Interviewer: The target is a site-specific integrase from Hyphomicrobiales.

Target sequence: MAPERFIIAVPSEEDDPDAPLLASFSDYLHRVRGLEPNTREGVLLGGRRFLDWFRHDHPDQDLEALTAEQVLAAVEHRLSLSATSGSRTAATSHIRTFLRFLYWAGRHHQDLARIVPRTP

Starting nanobody: QVQLQESGGGLVQAGGSLRLSCAASGIFFSDVMVAWYRQTPGKQRERIAIIGINGTYEYVDSVKGRFTISRDDAKNTMYLQMNSLIPEDTAVYYCNLRKLDEDVVLIFWGRGTQVTVSS

Folding the sequences together gives this model.
Amino acid sequence: MAPERFIIAVPSEEDDPDAPLLASFSDYLHRVRGLEPNTREGVLLGGRRFLDWFRHDHPDQDLEALTAEQVLAAVEHRLSLSATSGSRTAATSHIRTFLRFLYWAGRHHQDLARIVPRTP
Amino acid sequence: QVQLQESGGGLVQAGGSLRLSCAASGIFFSDVMVAWYRQTPGKQRERIAIIGINGTYEYVDSVKGRFTISRDDAKNTMYLQMNSLIPEDTAVYYCNLRKLDEDVVLIFWGRGTQVTVSS
């Protein structure tokens, strides 16, 4: 029986204002980072989860205004949901990768990836 | 060494047009993000237009419909077409490139070109 990985489909840009950003992130993972398809899928989902958290907690805030404190809160939140050391490492790696993309893409003025813990 | 050279600035009457160019050397455009910024005296540098490797683009509201960013990767050059200029567009315009090198984002700035819009 196939897993339900395709359930989170975004209908249009008008219904999901983050769809163009995530399309750009997917291109970045493929063409700039050169990541393999299965790895890209996981990293892209990690970026989606970060955005969903951010939009939920700060619905009127622009991503360019994202603060270091908010990033650390997102990391703590994601780690609280991660049961294994492997899933915690993946979660922080995915957040770092997305934040570096925002800086590379000019969507944030600081490389906030630098503040995300790498290993305990 | 990476070098960026802007050109096409100058003095223009309100309602007029200018085309800025930014030529890059020492770098290939195929995997870089490119943008135009501007700065007026006493203010922070503002990103006004950005174009990605897949051709997606964004503009700040104050220039939408008047400015068009484009890139020619074969020539390592990007452009900013500025139409319907107003005095509030007076600023130094900078081209900006961002390249990922391993885990570090390298940022390159041009020297800037002055645009002055007279009323």

Designer: All structures and binding outcomes here are computational estimates, and none has been measured.

Interviewer: Numbering sequentially along each chain, the first mutation is V105F. The binder's Val105, in CDR3, rests against the target's Arg100, Tyr103 and Trp104. Will the target be bound less tightly?

Designer: Yes, far less tightly in the prediction. No reliable pose emerges, so I can only infer that an aromatic ring fits poorly where the compact valine sits.

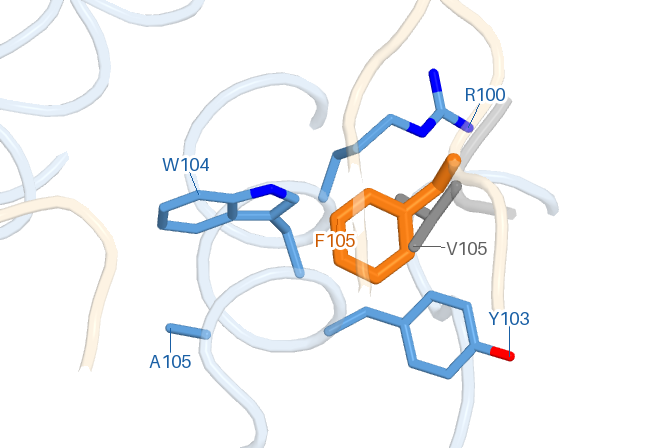
V105F laid onto the earlier pose by the target's Arg100, Tyr103 and Trp104, with the old side chain gray, the new one orange and target residues blue. Here and below, any dashes link polar atoms that lie close in one sampled model; the description keeps to bonds found in a majority of the models.

Interviewer: Met33, in the binder's CDR1, lies against the target's Trp104 and Ala105. How would you classify M33L?

Designer: As affinity-reducing, by prediction. Its placement is uncertain, but branched leucine may be harder to accommodate than flexible methionine.

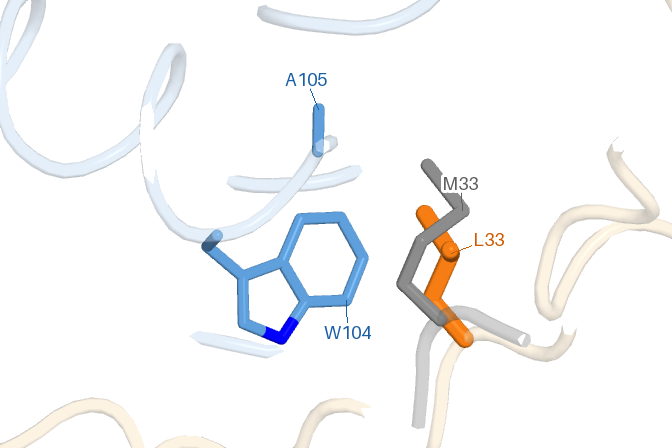
M33L beside the target's Trp104 and Ala105.

Interviewer: M33Q/V105I changes both of those binder residues, which flank the target's Trp104. Does binding go down?

Designer: Yes, predicted binding drops sharply, with no dependable pose. Glutamine brings a polar group to a nonpolar contact and isoleucine adds bulk, but I can't separate their effects.

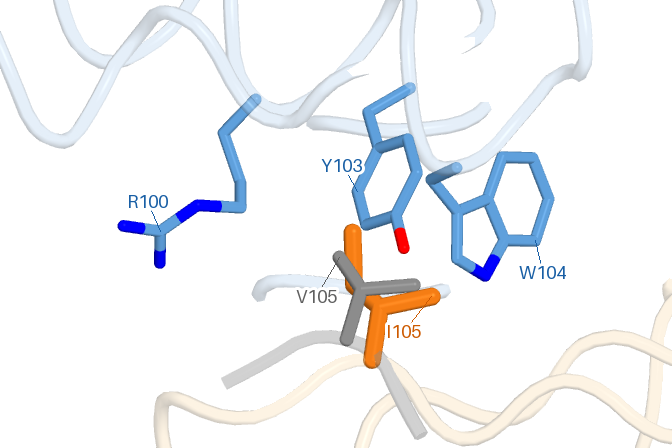
V105I with the target's Arg100, Tyr103 and Trp104.

Interviewer: Next is R98N/V105K. The binder's Arg98, in CDR3, hydrogen-bonds to the target's Tyr103 backbone and, through its own backbone, to Trp104. It also touches Trp104 and Gly106, while Val105 meets the same helix. Would this disrupt binding?

Designer: Yes, severely, according to the model, which finds no convincing arrangement. Asparagine may lack arginine's reach, and lysine would bring positive charge near the target's Arg100. Either could be responsible.

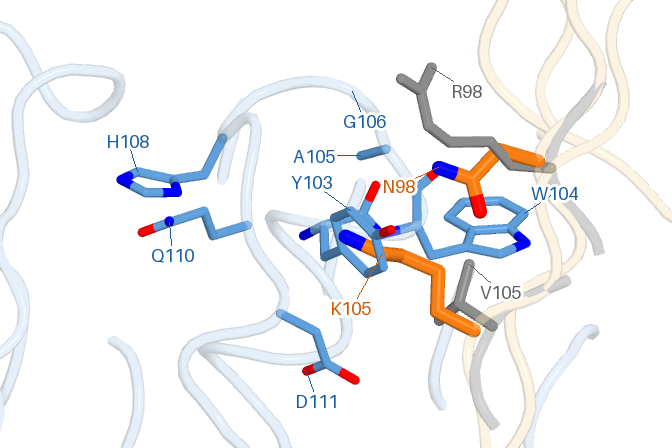
R98N/V105K overlaid on the earlier pose near the target's Tyr103, Trp104 and Gly106.

Interviewer: What's the verdict on M33A, replacing the methionine that touches the target's Trp104 and Ala105?

Designer: Favourable: predicted binding improves, making this the current lead. Alanine still touches Trp104, though not Ala105, and the binder's framework Arg47 now presses against the target's Gly106. Given the leucine result, a small side chain probably lets the surfaces settle together more easily.

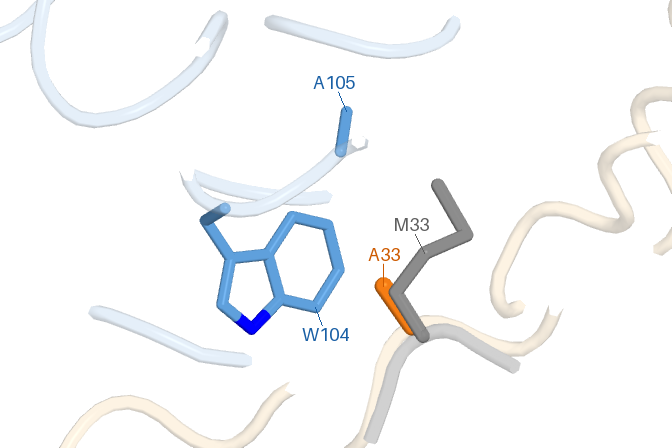
M33A next to the target's Trp104 and Ala105.

Interviewer: On that lead comes G52D. The binder's Gly52, in CDR2, has no consistent target contact. Is the target held less tightly?

Designer: Yes, much less tightly, the prediction says, and the pose is unresolved. Glycine takes little room and allows unusual backbone angles, so aspartate may be awkward in this version of the loop.

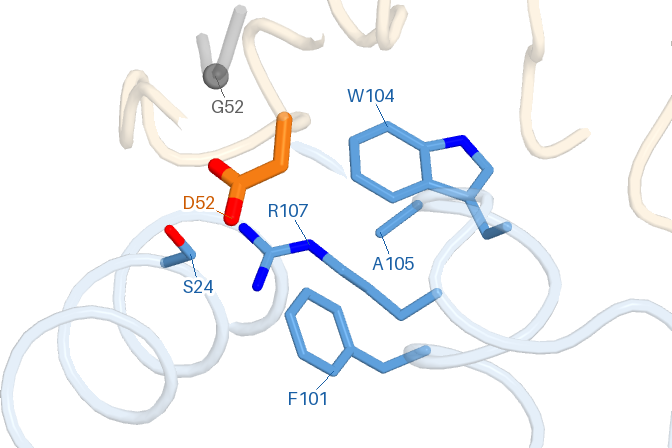
G52D superimposed on the earlier pose near the target's Ser24, Trp104 and Arg107.

Interviewer: The binder's Asp103, in CDR3, makes a backbone hydrogen bond to the target's Arg100. Is D103E enhancing, reducing or neutral?

Designer: Affinity-enhancing in the model, so it joins M33A in the current lead. Glutamate keeps that bond and adds salt bridges to the target's Arg33 and Arg100. The extra methylene apparently brings the same negative charge within reach of both.

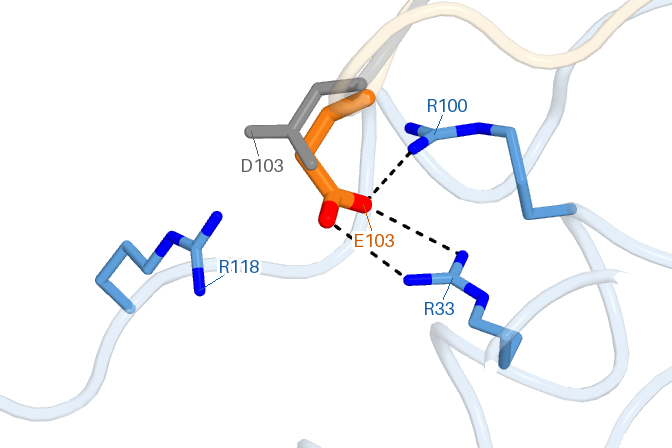
D103E with the target's Arg33 and Arg100.

Interviewer: Now E58I/L100M. The binder's Glu58, in CDR2, forms a salt bridge with the target's Arg107. Its Leu100, in CDR3, nestles among the target's Tyr28, Val32, Arg33 and Arg100. Does binding fall?

Designer: Yes, computed binding falls a long way. Isoleucine touches Arg107 but cannot pair with its charge, while methionine trades the Arg33 contact for Trp104. The lost salt bridge is a plausible cost, though neither mutation is tested alone.

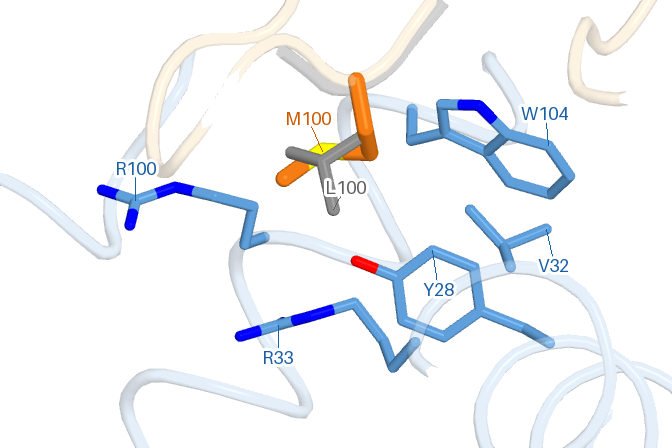
L100M among the target's Tyr28, Val32, Arg33, Arg100 and Trp104.

Interviewer: G52D returns, replacing the same non-contacting glycine in a lead that now includes D103E. Would it disrupt binding?

Designer: Yes, it is predicted to weaken binding greatly. Aspartate hydrogen-bonds to the target's Ser24, but the pose shifts and the binder's Ile53 loses contact with the target's Trp104. The new bond may not repay the lost packing.

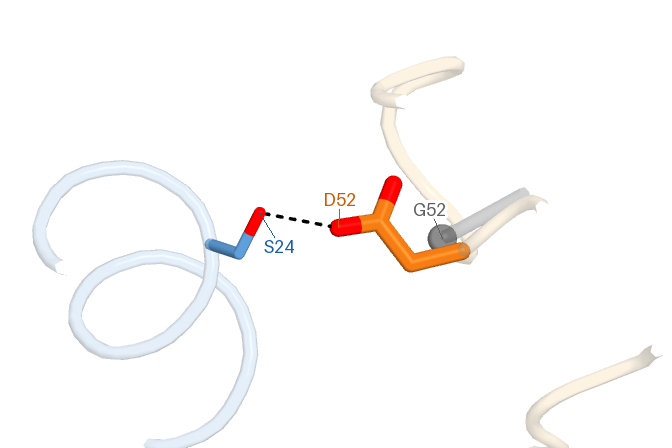
G52D and the target's Ser24.

Interviewer: The binder's Ile50, in CDR2, only grazes the target's Ala105 and Arg107, while its Leu100 sits by the target's Tyr28, Val32 and two arginines. What's the verdict on I50R/L100E?

Designer: Unfavourable, with far weaker predicted binding and no trustworthy pose. Arginine could repel the target's Arg107, and glutamate could be costly to bury against Tyr28 and Val32, despite the positive charges nearby. I can't assign the loss to either.

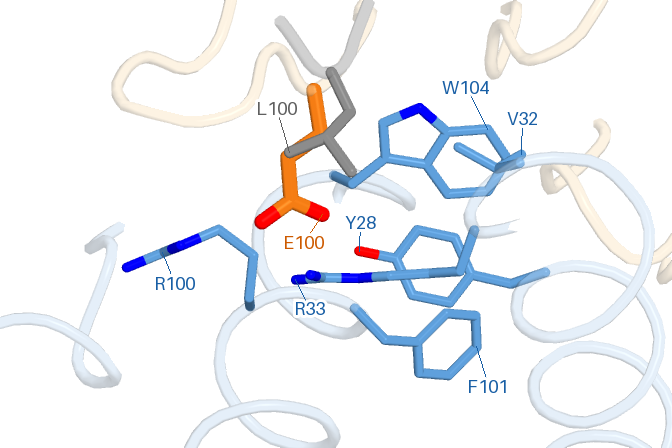
L100E placed on the earlier pose among the target's Tyr28, Val32, Arg33 and Arg100.

Interviewer: And I50L alone, at that same light contact? Is the target bound less tightly?

Designer: No, about equally tightly in the prediction, so the current lead keeps isoleucine. Leucine brushes the target's Ala105, Gly106 and Arg107. Such loose contact probably does little to distinguish two similar hydrophobic side chains.

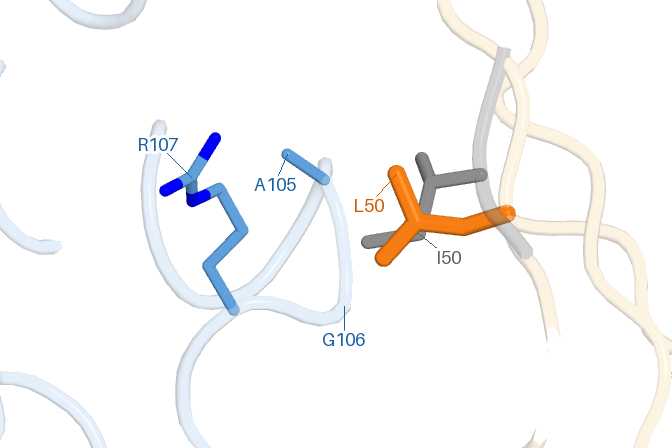
I50L near the target's Ala105, Gly106 and Arg107.

Interviewer: How do you classify L100F, at the leucine surrounded by the target's Tyr28, Val32, Arg33 and Arg100?

Designer: Strongly affinity-reducing, as modelled, without a credible pose. Phenylalanine is hydrophobic too, so I suspect its larger, rigid ring is a poor fit.

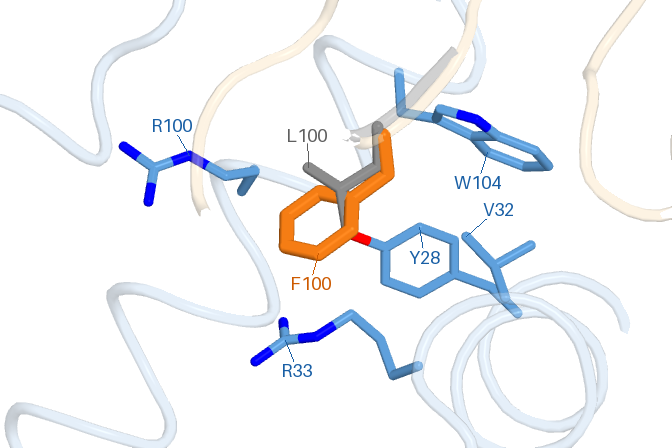
L100F with the target's Tyr28, Val32, Arg33 and Arg100.

Interviewer: The binder's Ile53, in CDR2, leans on the target's Arg31 and Trp104. Does binding go down with I53L?

Designer: No, predicted binding goes up, and the current lead takes on I53L. Leucine touches the same two residues, so the contacts don't explain the gain. Branching farther from the backbone may suit the space better.

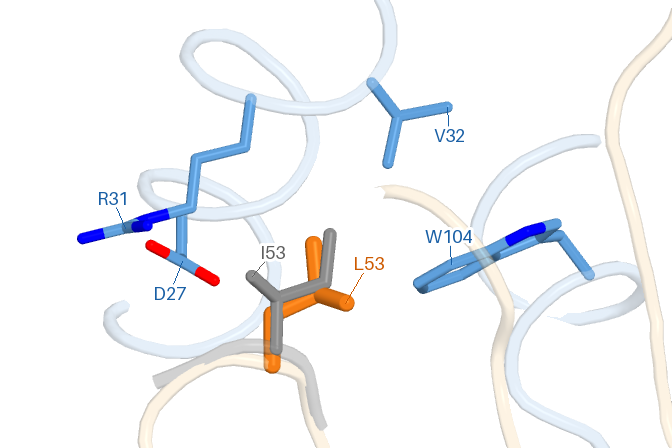
I53L beside the target's Arg31 and Trp104.

Interviewer: Next is G52D/Y59R. Neither of these binder CDR2 residues touches the target consistently. Would the pair disrupt binding?

Designer: No, it enhances predicted binding, and both mutations enter the current lead. Asp52 hydrogen-bonds to the target's Ser24, while Arg59 makes no lasting contact. The binder's Asn54 stops packing against the target's Asp27 but keeps its hydrogen bond. G52D fares badly twice before, so context seems to matter. Neighbouring Leu53, Arg59 or both might accommodate it, but nothing isolates the cause.

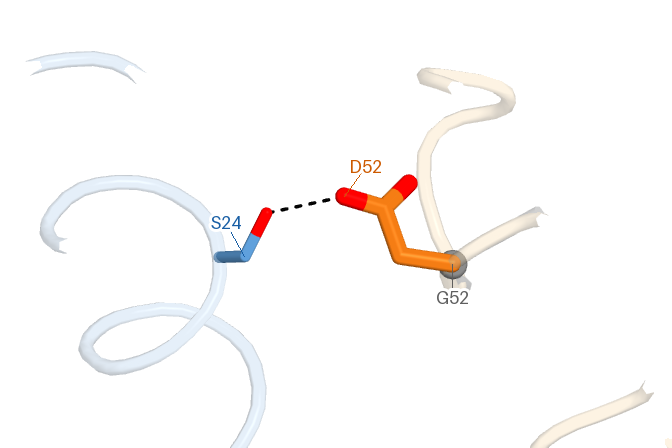
G52D with the target's Ser24.

Interviewer: What's the verdict on V105A, trimming the valine that meets the target's Arg100, Tyr103 and Trp104?

Designer: Unfavourable: expected binding is much weaker, and the placement is unclear. Alanine probably leaves too little to pack with. Since phenylalanine also fares badly, this site seems to need a close match in size.

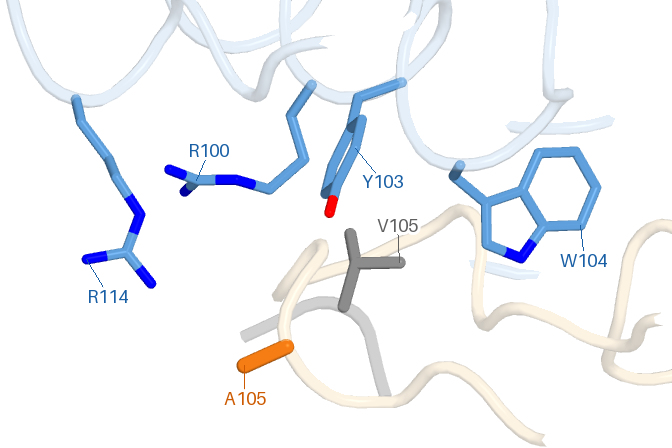
V105A mapped onto the earlier pose by the target's Arg100, Tyr103 and Trp104.

Interviewer: In the current lead, the binder's Leu53 touches the target's Arg31 and Trp104 and also makes a backbone hydrogen bond to Arg31. Will L53V loosen binding?

Designer: Yes, greatly, in the prediction. Valine keeps both packing partners but loses the hydrogen bond. The binder's Asp52 ends up near the target's like-charged Asp27, which the binder's Asn54 packs against again. Its Ala33 also loses a contact with the target's Ala105 that is present in the lead. Valine, like isoleucine, branches right beside the backbone, which may seat this loop less well.

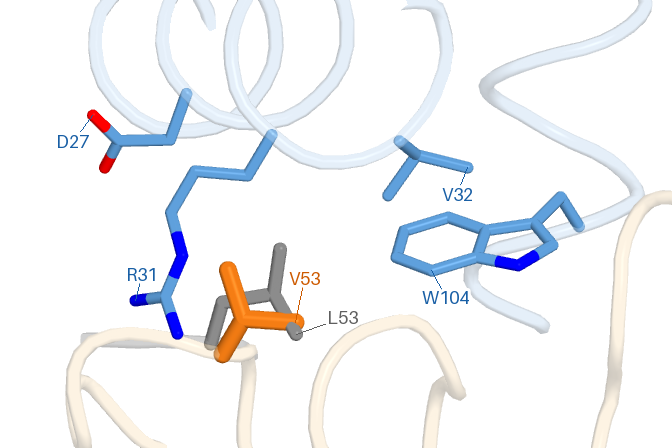
L53V with the target's Asp27, Arg31 and Trp104.

Interviewer: Which design is best overall?

Designer: The one carrying M33A/G52D/I53L/Y59R/D103E. Its predicted binding is far better than the starting nanobody's, and its modelled interface is confident.

Final sequence: QVQLQESGGGLVQAGGSLRLSCAASGIFFSDVAVAWYRQTPGKQRERIAIIDLNGTYERVDSVKGRFTISRDDAKNTMYLQMNSLIPEDTAVYYCNLRKLDEEVVLIFWGRGTQVTVSS

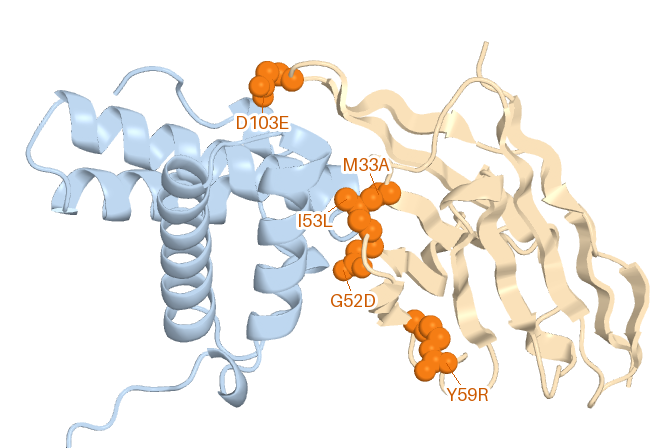
The whole final complex, with the target pale blue, the binder pale orange and the side chains that differ from the start as orange spheres.

Interviewer: What does this target want from a binder?

Designer: The predictions favor closely fitted nonpolar side chains around the target's Trp104 and its neighbouring helical surface. On the binder, that means small alanine at 33, leucine at 53 and 100, and valine at 105. The binder's Arg98 also meets Trp104, and its Ile107 meets the target's Tyr103.

Around that core, they favor complementary charges with enough reach: the binder's Glu103 to the target's Arg33 and Arg100, its Glu58 to the target's Arg107, and its Arg47 to the target's Glu64. Binder Asp52 is favored only in the design that also has Leu53 and Arg59, while position 50 accepts isoleucine or leucine.

They argue against phenylalanine at binder positions 100 and 105, leucine at 33, and shrinking 53 or 105. Designs that put charge at 100 or 105, or remove Glu58 or Arg98, also fare poorly, though each of those mutations comes paired with another.